# Mutating a nanobody against a Mycenaceae thioredoxin-like protein

The target was a thioredoxin-like protein from Mycenaceae.

Target sequence: MAIQKRVVKLSVINDLICPNCAVGQHELFSAISHCKDDLKLPLDFQLEFLPFRLISTALLPQDYEPKVAKTAFFEGVFGAEKFGQLQESIAKWGAEKGVPLTFRGVVSQSTRAHRLSRKAFHVGGMERQLPFLMAIFRVHLQEGKDVADIGVLSDVAAEVGVMSKTDAIAFLNSNELEDEVNSMCDEARAKGITGVPLTVIDGNGPCRAGSRPTSSCRYSRSSRACTSPTPRPSPSRASCPPSPRRSSSNHTRNHRHWLAFFFRSVG

Starting nanobody sequence: EVQLQASGGGLVQAGGSLRLSCAASRSIKIFDLMGWYRQAPGKQRELVASITSRGTTYYPDSVKGRFAISRDNAENTVYLQMNSLKPEDTAVYYCNTKTHFGEEFWGQGTQVTVSS

Predicted starting complex, target first:
């Protein structure tokens, strides 16, 4: 007897410069694998990654010069002590998940990378977008290469089969999909989204049918919430099974606060 | 460091209009996001309008089509035009701004009361 699989749509809002997004992607895939392989749930996951820019284009234009070392930039924003604590926390979490993070390299705006990510999705859906995102996270956050560099981006596009290197260079030098990326980022900000990663789960649940956005639609920031509304007696909020409440672990709770700390003023 | 002064509240009959103002002590060009929230007694604070530095606006369904947010960079002021007011719009209204680094500031509330 063939069991009909239920489609679970996941919209993941992320930024390609965000180390929490890189580590959270591994957590998301682990949760998906757990649902399918360990729990044997008949689910088919469809993913789409949506752009967000943690640093506004007013503060960081696409071709900002002179380039600034990533550590110097964020030390200037948060103070050296606070930024050092943030680095240690995320590096520890990445190591625990097998994601060796670096803070080498320069800070750059991610618009070009998001344009390629959207192009990958338009060309081949999640099957193209996912390998692109994994490669960008690797080259930028693990190898320290510049996320805005056209050579770096075009190499990744060719490596994962989004387009040839020559076509990628032409695409990156154009303005194709720039309006789409700008509009999507602005819409997220206007809705009050201030940090990433954020996972929106569009199961067959009331979110699409209801007008009550908080009870049936859950935005999950770096959530390890078991995917879609598994009938566990979770509170009506997006809390993970008790792990978020453990103040000592600080993974879930500090993860969300760490993202906010990235862009919060330190008083 | 940044002070926000909300004003323009008051008592109005249903169907009427009010215009709220939020004056900032610094140039509003430094803010990435500006918005208005409201809180009725016993309820949670809710977003009713926002505008980004690029001019993108957002309204929840409860006020869409009746409320309009705008900004005036020369006066360092954000406005909320509220039309076709209903008794359920009665609340304390707060303006809120966020810098490009996510630093958040709140104004003092201004009372809006809509009588039937």
């Amino acid at each position: 007897m063939a069991i009909q699989k239920r489609v679970v749509k996941l919209s993941v809002i992320n930024d390609l410069i965000c180390p929490n997004c890189a580590v959270g992607q591994h957590e998301l895939f682990s949760a998906i694998s757990h649902c399918k392989d360990d729990l044997k749930l008949p689910l088919d996951f469809q993913l789409e990654f949506l752009p967000f820019r943690l640093i506004s284009t007013a503060l960081l234009p696409q071709d900002y010069e002179p380039k600034v070392a990533k550590t110097a930039f964020f030390e200037g924003v948060f103070g050296a002590e606070k930024f050092g604590q943030l680095q240690e926390s995320i590096a520890k979490w990445g190591a625990e998940k097998g994601v060796p993070l670096t803070f080498r390299g320069v800070v750059s705006q991610s618009t070009r990378a998001h344009r390629l990510s959207r192009k990958a999705f338009h060309v081949g859906g999640m099957e193209r977008q996912l390998p692109f995102l994994m490669a960008i996270f690797r080259v930028h956050l693990q190898e320290g290469k510049d996320v805005a560099d056209i050579g770096v981006l075009s190499d990744v596009a060719a490596e994962v089969g989004v387009m040839s290197k020559t076509d990628a260079i032409a695409f990156l030098n154009s303005n194709e999909l720039e309006d789409e990326v700008n509009s999507m980022c602005d819409e997220a900000r206007a809705k009050g989204i201030t940090g990433v990663p954020l996972t929106v789960i569009d199961g067959n649940g009331p979110c699409r049918a209801g007008s009550r956005p908080t009870s049936s639609c859950r935005y999950s920031r770096s959530s390890r919430a078991c995917t879609s509304p598994t009938p566990r007696p979770s509170p009506s909020r997006a809390s993970c099974p008790p792990s978020p409440r453990r103040s000592s672990s600080n993974h879930t709770r500090n993860h969300r606060h760490w993202l906010a700390f990235f862009f919060r003023s330190v008083g | 460091e940044v002070q926000l002064q909300a004003s323009g509240g008051g008592l109005v009959q249903a169907g009427g209009s009010l215009r709220l103002s939020c004056a900032a002590s610094r140039s509003i060009k430094i803010f990435d996001l500006m918005g208005w929230y409201r809180q009725a007694p016993g309820k949670q604070r809710e977003l009713v309008a926002s505008i980004t530095s690029r001019g993108t606006t957002y309204y929840p369904d409860s006020v869409k089509g009746r409320f309009a947010i705008s900004r005036d960079n020369a006066e360092n002021t954000v406005y909320l035009q509220m039309n076709s007011l209903k008794p359920e719009d009665t609340a304390v209204y707060y303006c809120n701004t966020k810098t490009h680094f996510g630093e958040e500031f709140w104004g003092q509330g201004t009372q809006v009361t809509v009588s039937s």

Every structure and outcome here came from prediction, and no affinity was measured.

## Design 1: p.Asp32Glu + p.Arg54Ala

With p.Asp32Glu + p.Arg54Ala, the nanobody was predicted to bind worse than the starting sequence, which remained the parent sequence. Its Asp32, in CDR1, had formed a salt bridge with target Arg189, while Arg54, in CDR2, had rested against target Asp186. The variant could not be placed reliably. Removing a positive side chain beside an aspartate may have hurt, but the two mutations were not separated here.

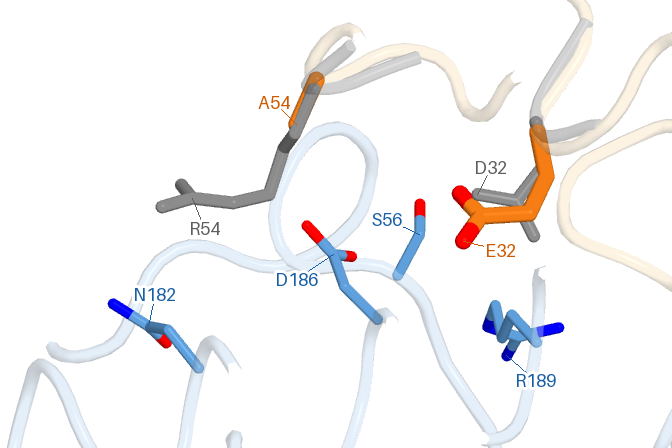
Mutations p.Asp32Glu + p.Arg54Ala are overlaid on the parent pose near target Asp186 and Arg189, with old side chains gray, new ones orange and target residues blue. Throughout, dashed lines are the polar contacts of just the one model drawn; the text goes by what most predictions agree on, which may be fewer bonds.

## Design 2: p.Leu33Phe

The CDR1 mutation p.Leu33Phe was predicted to boost binding greatly and entered the parent sequence. Leucine had touched only target Arg189, whereas phenylalanine also reached Ala190 and Gly192. Such small residues leave the backbone accessible, so a flat ring probably covered this patch better. The nanobody also shifted, bringing its framework Leu47 against target Lys191 and its Glu103 against target Asn254.

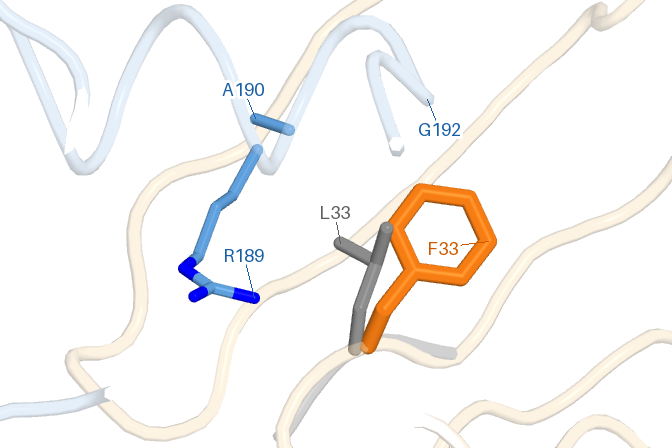
Mutation p.Leu33Phe is shown beside target Arg189, Ala190 and Gly192, with the old nanobody overlaid on the new pose.

## Design 3: p.Phe33Leu + p.Glu103Arg

Under p.Phe33Leu + p.Glu103Arg, the modelled interface deteriorated sharply, and neither mutation was kept. The pair removed the ring covering target Arg189, Ala190 and Gly192 and reversed a CDR3 charge beside target Asn254. No dependable pose emerged. Undoing the previous gain probably contributed, although the arginine may have added to the loss.

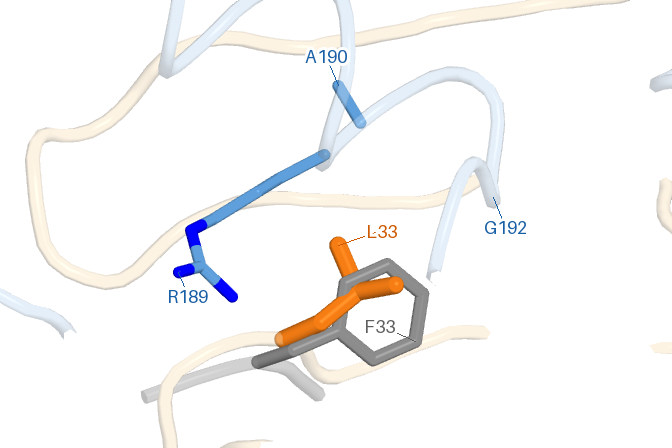
Mutation p.Phe33Leu is shown with target Arg189, Ala190 and Gly192.

## Design 4: p.Tyr58Trp

The p.Tyr58Trp design was predicted to bind far worse and was dropped. In the parent sequence, CDR2 Tyr58 lay against target Ala190 and Lys191, but with tryptophan the binding geometry became uncertain. Aromatic character alone was evidently insufficient, perhaps because the larger indole did not fit the space that suited tyrosine.

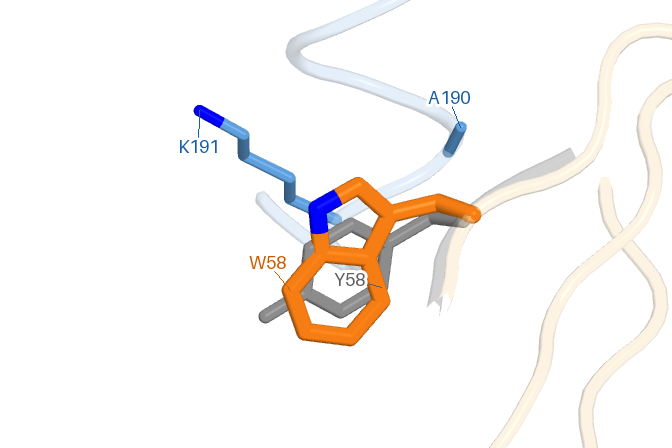
Mutation p.Tyr58Trp is overlaid on the parent pose beside target Ala190 and Lys191.

## Design 5: p.Lys98Leu

Predicted binding was essentially unchanged by p.Lys98Leu, so the parent sequence kept lysine. Leucine preserved this CDR3 position's contact with target Thr194 and added one with Arg189. As the pose moved, nanobody His100 gained a backbone hydrogen bond to target Ser56 but left Leu59, and nanobody Asp32 stopped packing against target Arg189. These changes may have cancelled out, and the lysine's charge appeared dispensable.

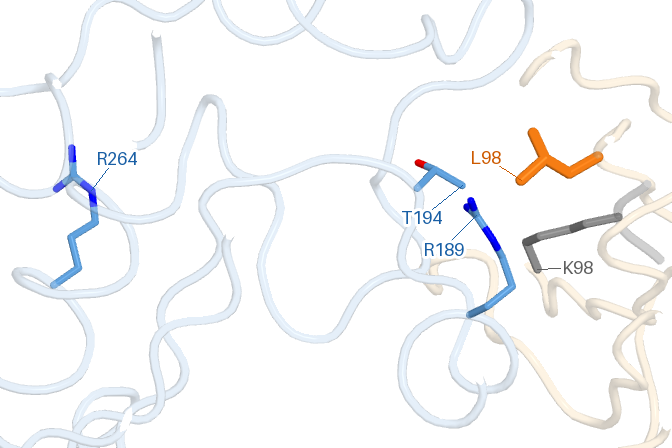
Mutation p.Lys98Leu is shown with target Arg189, Thr194 and Arg264.

## Design 6: p.Tyr58Lys + p.Lys98Leu

Combining p.Tyr58Lys + p.Lys98Leu was predicted to diminish binding severely. The design had no credible pose and was discarded. Because the leucine had been neutral alone, suspicion fell on nanobody position 58. Lysine there removed the ring lying on target Ala190 and Lys191 and may have brought like charges together.

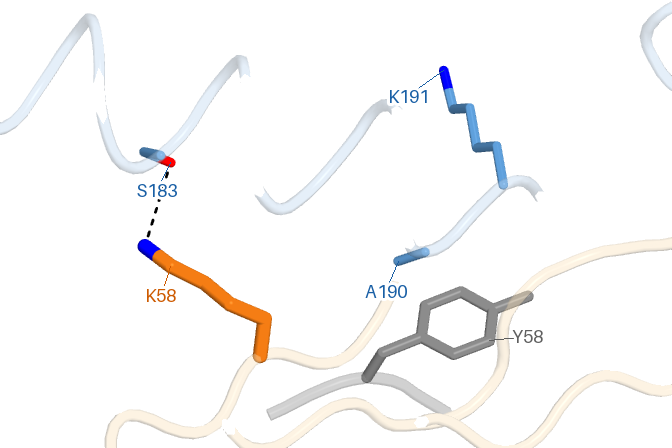
Mutation p.Tyr58Lys is shown with target Ser183, Ala190 and Lys191.

## Design 7: p.Arg54Trp

After p.Arg54Trp, the modelled interface deteriorated greatly, and the parent sequence stood. Nanobody Arg54 had leaned on target Asp186, whereas the variant found no convincing placement. As with the earlier alanine, the result suggested that this acidic spot favored a flexible, positive partner.

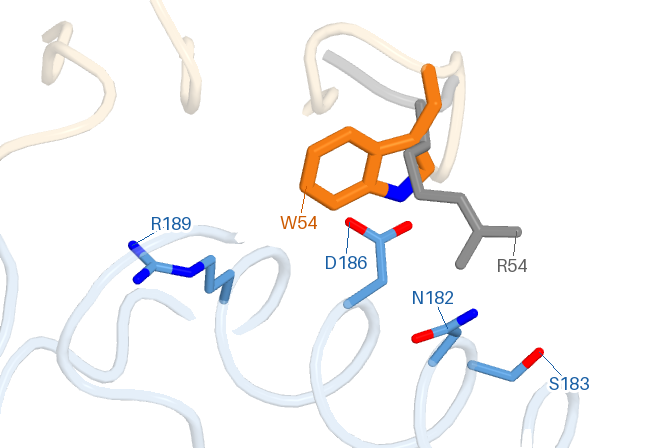
Mutation p.Arg54Trp is overlaid on the parent pose near target Asn182, Asp186 and Arg189.

## Design 8: p.Thr56Arg

A nanobody carrying p.Thr56Arg was predicted to bind much worse and was set aside. Its CDR2 threonine had hydrogen-bonded to target Asp186 and touched Glu187. Arginine might seem a natural partner for those acids, yet no reliable complex resulted. Its long side chain was possibly too large for a site occupied by a short hydroxyl-bearing residue.

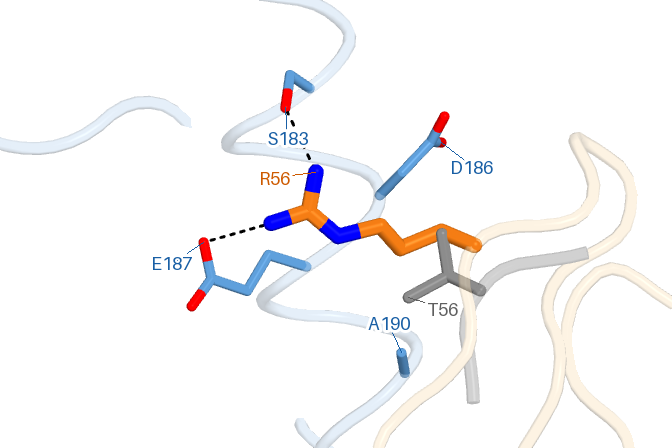
Mutation p.Thr56Arg is shown with target Asp186, Glu187 and Ala190.

## Design 9: p.Glu103Thr

Mutation p.Glu103Thr was predicted to diminish binding greatly and was not retained. In CDR3, Glu103 had touched target Asn254, and the shorter, uncharged threonine left the pose unresolved. That modest contact did not readily explain so large a loss.

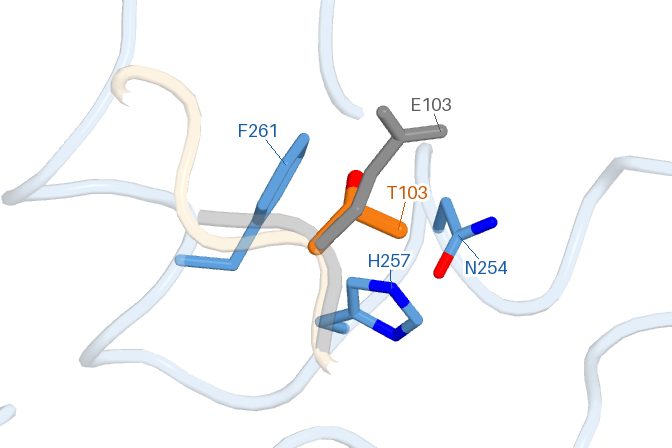
Mutation p.Glu103Thr is overlaid on the parent pose near target Asn254, His257 and Phe261.

## Design 10: p.Thr52Val

The modelled interface improved with p.Thr52Val, which joined the parent sequence. Valine resembles threonine in shape but carries a methyl in place of the hydroxyl. This CDR2 residue therefore lost its hydrogen bond to target Asp186 while staying nestled against Asp186, Arg189 and Ala190.

In the adjusted pose, nanobody Arg54 gained a salt bridge to target Asp186, and nanobody Thr56 lost its hydrogen bond to that residue. Nanobody Asp32 and Glu103 also ceased packing against target Arg189 and Asn254, respectively. Nonpolar packing and the new charge pair plausibly outweighed these losses.

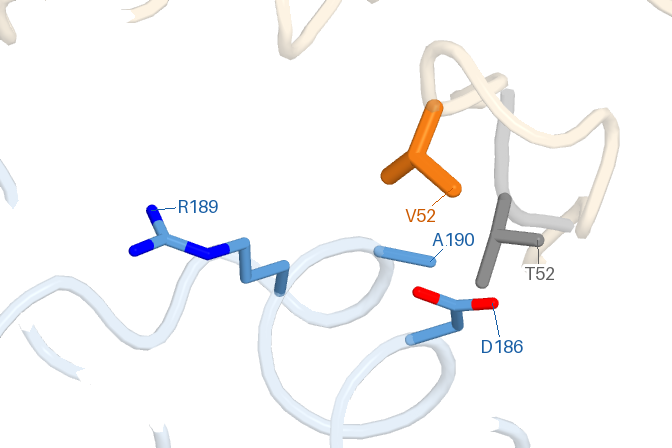
Mutation p.Thr52Val is shown with target Asp186, Arg189 and Ala190.

## Design 11: p.His100Asn

With p.His100Asn, the nanobody was predicted to bind better, and this became the parent sequence. The CDR3 histidine had hydrogen-bonded to target Ser56 and touched Ala58 and Leu59. Asparagine gave up Ala58, kept the other contacts, and added a hydrogen bond to the backbone of target Ser56. Its own backbone also bonded to target Arg189.

The compact amide probably allowed a better polar fit. With the accompanying shift, nanobody Thr56 regained its bond to target Asp186, while nanobody Lys98 and Phe101 reached target Gly192 and Ile55, respectively.

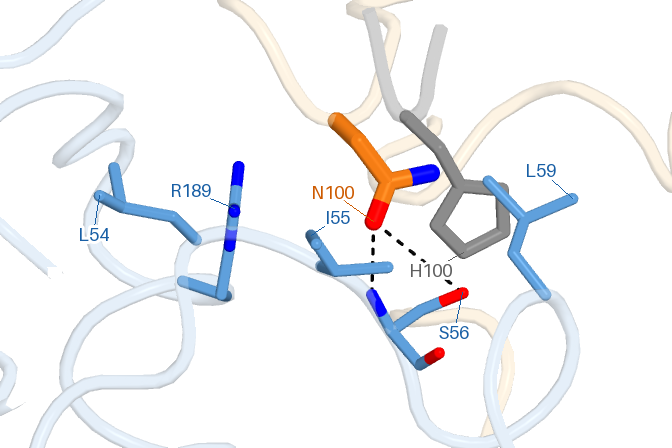
Mutation p.His100Asn is shown near target Ser56, Leu59 and Arg189, with the old nanobody overlaid on the new pose.

## Design 12: p.Arg54Leu + p.Thr57Ala

Together, p.Arg54Leu + p.Thr57Ala were predicted to diminish binding sharply, and both were dropped. Nanobody Arg54 had touched target Asn182 and formed a salt bridge with Asp186, despite the nearby positive charge of target Arg53. Nanobody Thr57 had only grazed target Ala190. The variant had no trustworthy pose. Losing the arginine seemed the likelier cause, although neither mutation was tested alone.

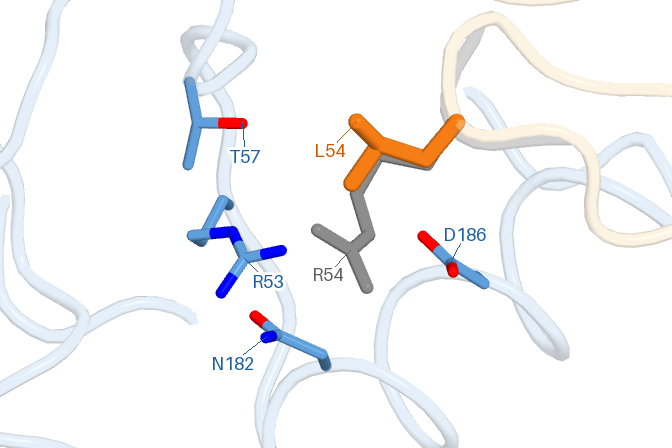
Mutation p.Arg54Leu is overlaid on the parent pose near target Arg53, Asn182 and Asp186.

## Design 13: p.Val52Tyr + p.Glu104Trp

The p.Val52Tyr + p.Glu104Trp design was predicted to bind far worse, leaving the parent sequence unchanged. Nanobody Val52 had sat among target Asp186, Arg189 and Ala190, whereas CDR3 Glu104 had no consistent partner. The variant's position on the target was uncertain. Tyrosine may have crowded the target helix, but an effect of the tryptophan could not be excluded.

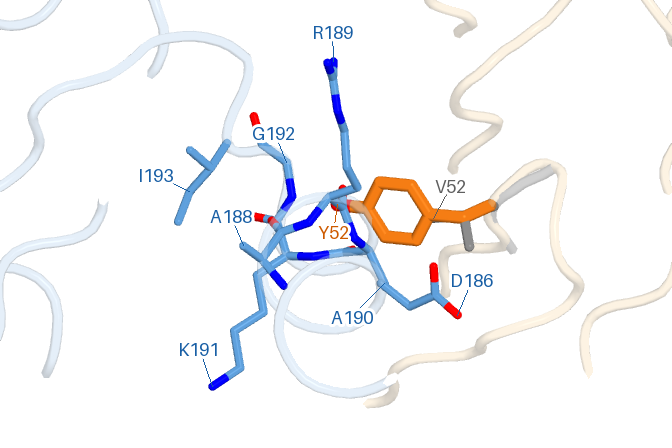
Mutation p.Val52Tyr is overlaid on the parent pose near target Asp186, Arg189 and Ala190.

## Design 14: p.Asn100Trp + p.Phe101Met

With p.Asn100Trp + p.Phe101Met in CDR3, the modelled interface deteriorated severely, and the pair was rejected. Tryptophan spread across target Leu54, Ile55, Ser56, Leu59 and Val77 and kept the backbone bond to Arg189, but lost the hydrogen bonds to Ser56. Methionine still touched target Val77 and Phe78, but lacked phenylalanine's contacts with Ile55 and Phe74 and its backbone bonds to Ser228. The broader packing of tryptophan apparently could not offset the combined losses.

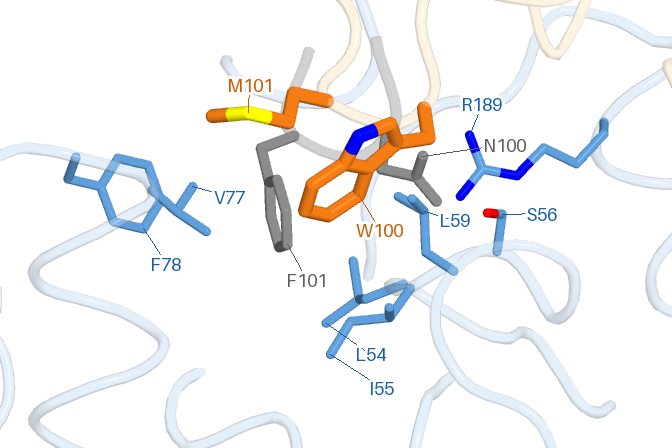
Mutations p.Asn100Trp + p.Phe101Met are shown with target Ile55, Ser56, Leu59, Val77 and Phe78.

## Design 15: p.Asp32Glu + p.Thr56Ser

The pair p.Asp32Glu + p.Thr56Ser was predicted to boost binding, and both mutations passed into the parent sequence. Nanobody Glu32 rested against target Arg189 without the salt bridge that aspartate had made. The nanobody's new Ser56 preserved threonine's packing and hydrogen bond with target Asp186. The pose moved, but these contacts offered no clear reason for the gain.

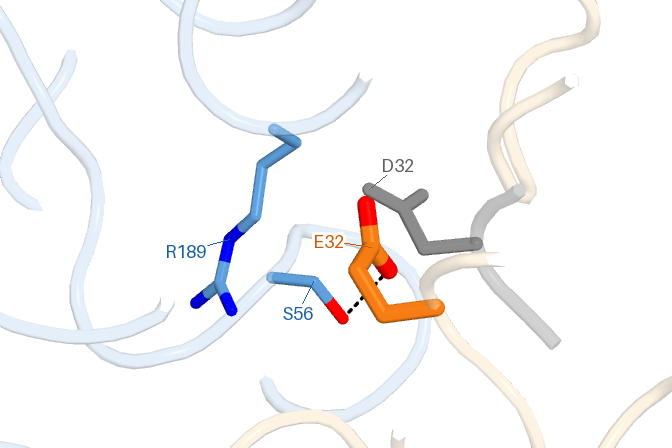
Mutation p.Asp32Glu is shown with target Ser56 and Arg189.

## Design 16: p.Gly102Arg

Introducing p.Gly102Arg gave a design that was predicted to bind worse, so glycine stayed. This CDR3 residue had only brushed target Thr194. Arginine made fuller contact there, and nanobody Phe101 reached target Leu59, but nanobody Asn100 lost its backbone hydrogen bond to target Arg189. Glycine may have permitted a loop shape that supported this bond.

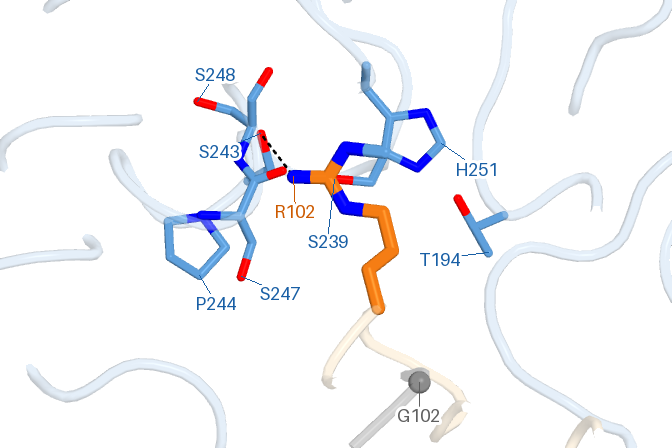
Mutation p.Gly102Arg is shown with target Thr194, Ser243, Ser247 and His251.

## Design 17: p.Glu32Asp

Under p.Glu32Asp, the modelled interface deteriorated, and the parent sequence kept glutamate. Aspartate restored the salt bridge with target Arg189, but the pose shifted and nanobody Phe101 lost contact with target Ile55 and Phe78. This reversion isolated a benefit of glutamate in this background, possibly because its extra length let CDR3 stay on the hydrophobic patch. It also pointed to p.Arg54Ala as the likelier problem in the first design.

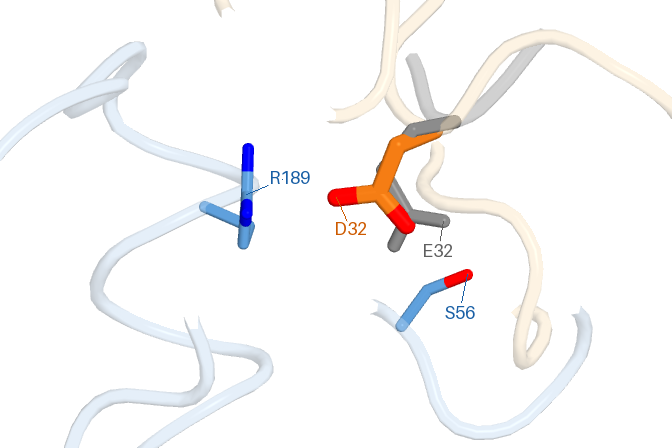
Mutation p.Glu32Asp is shown with target Ser56 and Arg189.

## The resulting nanobody

Design 15 was the best overall and was predicted to bind far better than the starting sequence. It carried p.Asp32Glu + p.Leu33Phe + p.Thr52Val + p.Thr56Ser + p.His100Asn.

Final sequence: EVQLQASGGGLVQAGGSLRLSCAASRSIKIFEFMGWYRQAPGKQRELVASIVSRGSTYYPDSVKGRFAISRDNAENTVYLQMNSLKPEDTAVYYCNTKTNFGEEFWGQGTQVTVSS

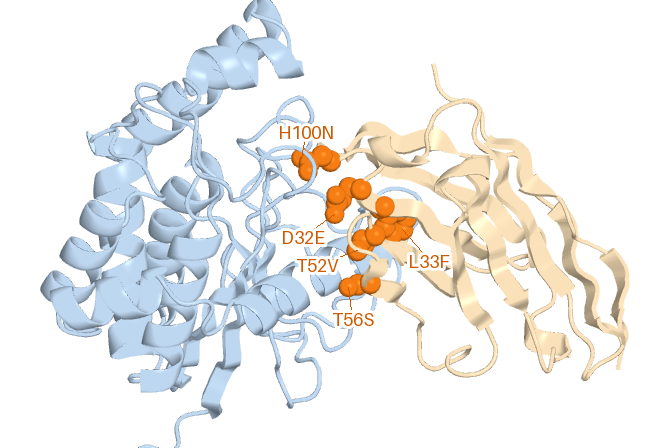
The whole final complex is shown with the target pale blue, the nanobody pale orange and the side chains that differ from the start as orange spheres.

## What the predictions favored

Much of the modelled interface centered on the target helix bearing Asp186, Arg189, Ala190 and Lys191, together with the loop after it. Here the predictions favored phenylalanine at nanobody position 33, compact valine at 52 and tyrosine at 58. Target Asp186 was best served by arginine at nanobody position 54 and a small hydroxyl-bearing residue at 56. Glutamate was preferred at nanobody position 32, even without a salt bridge. Nanobody Leu47 and Ser50 also contacted this helix but were never varied.

In CDR3, the predictions favored asparagine at 100, which in the final complex hydrogen-bonded to target Ser56, Arg189 and the Leu54 backbone. Nanobody Phe101 covered hydrophobic target Ile55, Val77 and Phe78, although it was never mutated alone. Nanobody Gly102 and Glu103 were best retained, the latter for unclear reasons, while position 98 accepted lysine or leucine.

The predictions argued against replacing nanobody Arg54 or Tyr58, and against arginine at 56 or 102. Large aromatics at 52 and 100 also fared poorly, though only tested alongside other mutations. Overall, they favored side chains sized to their sites over bulk or charge pairing that cost contacts elsewhere.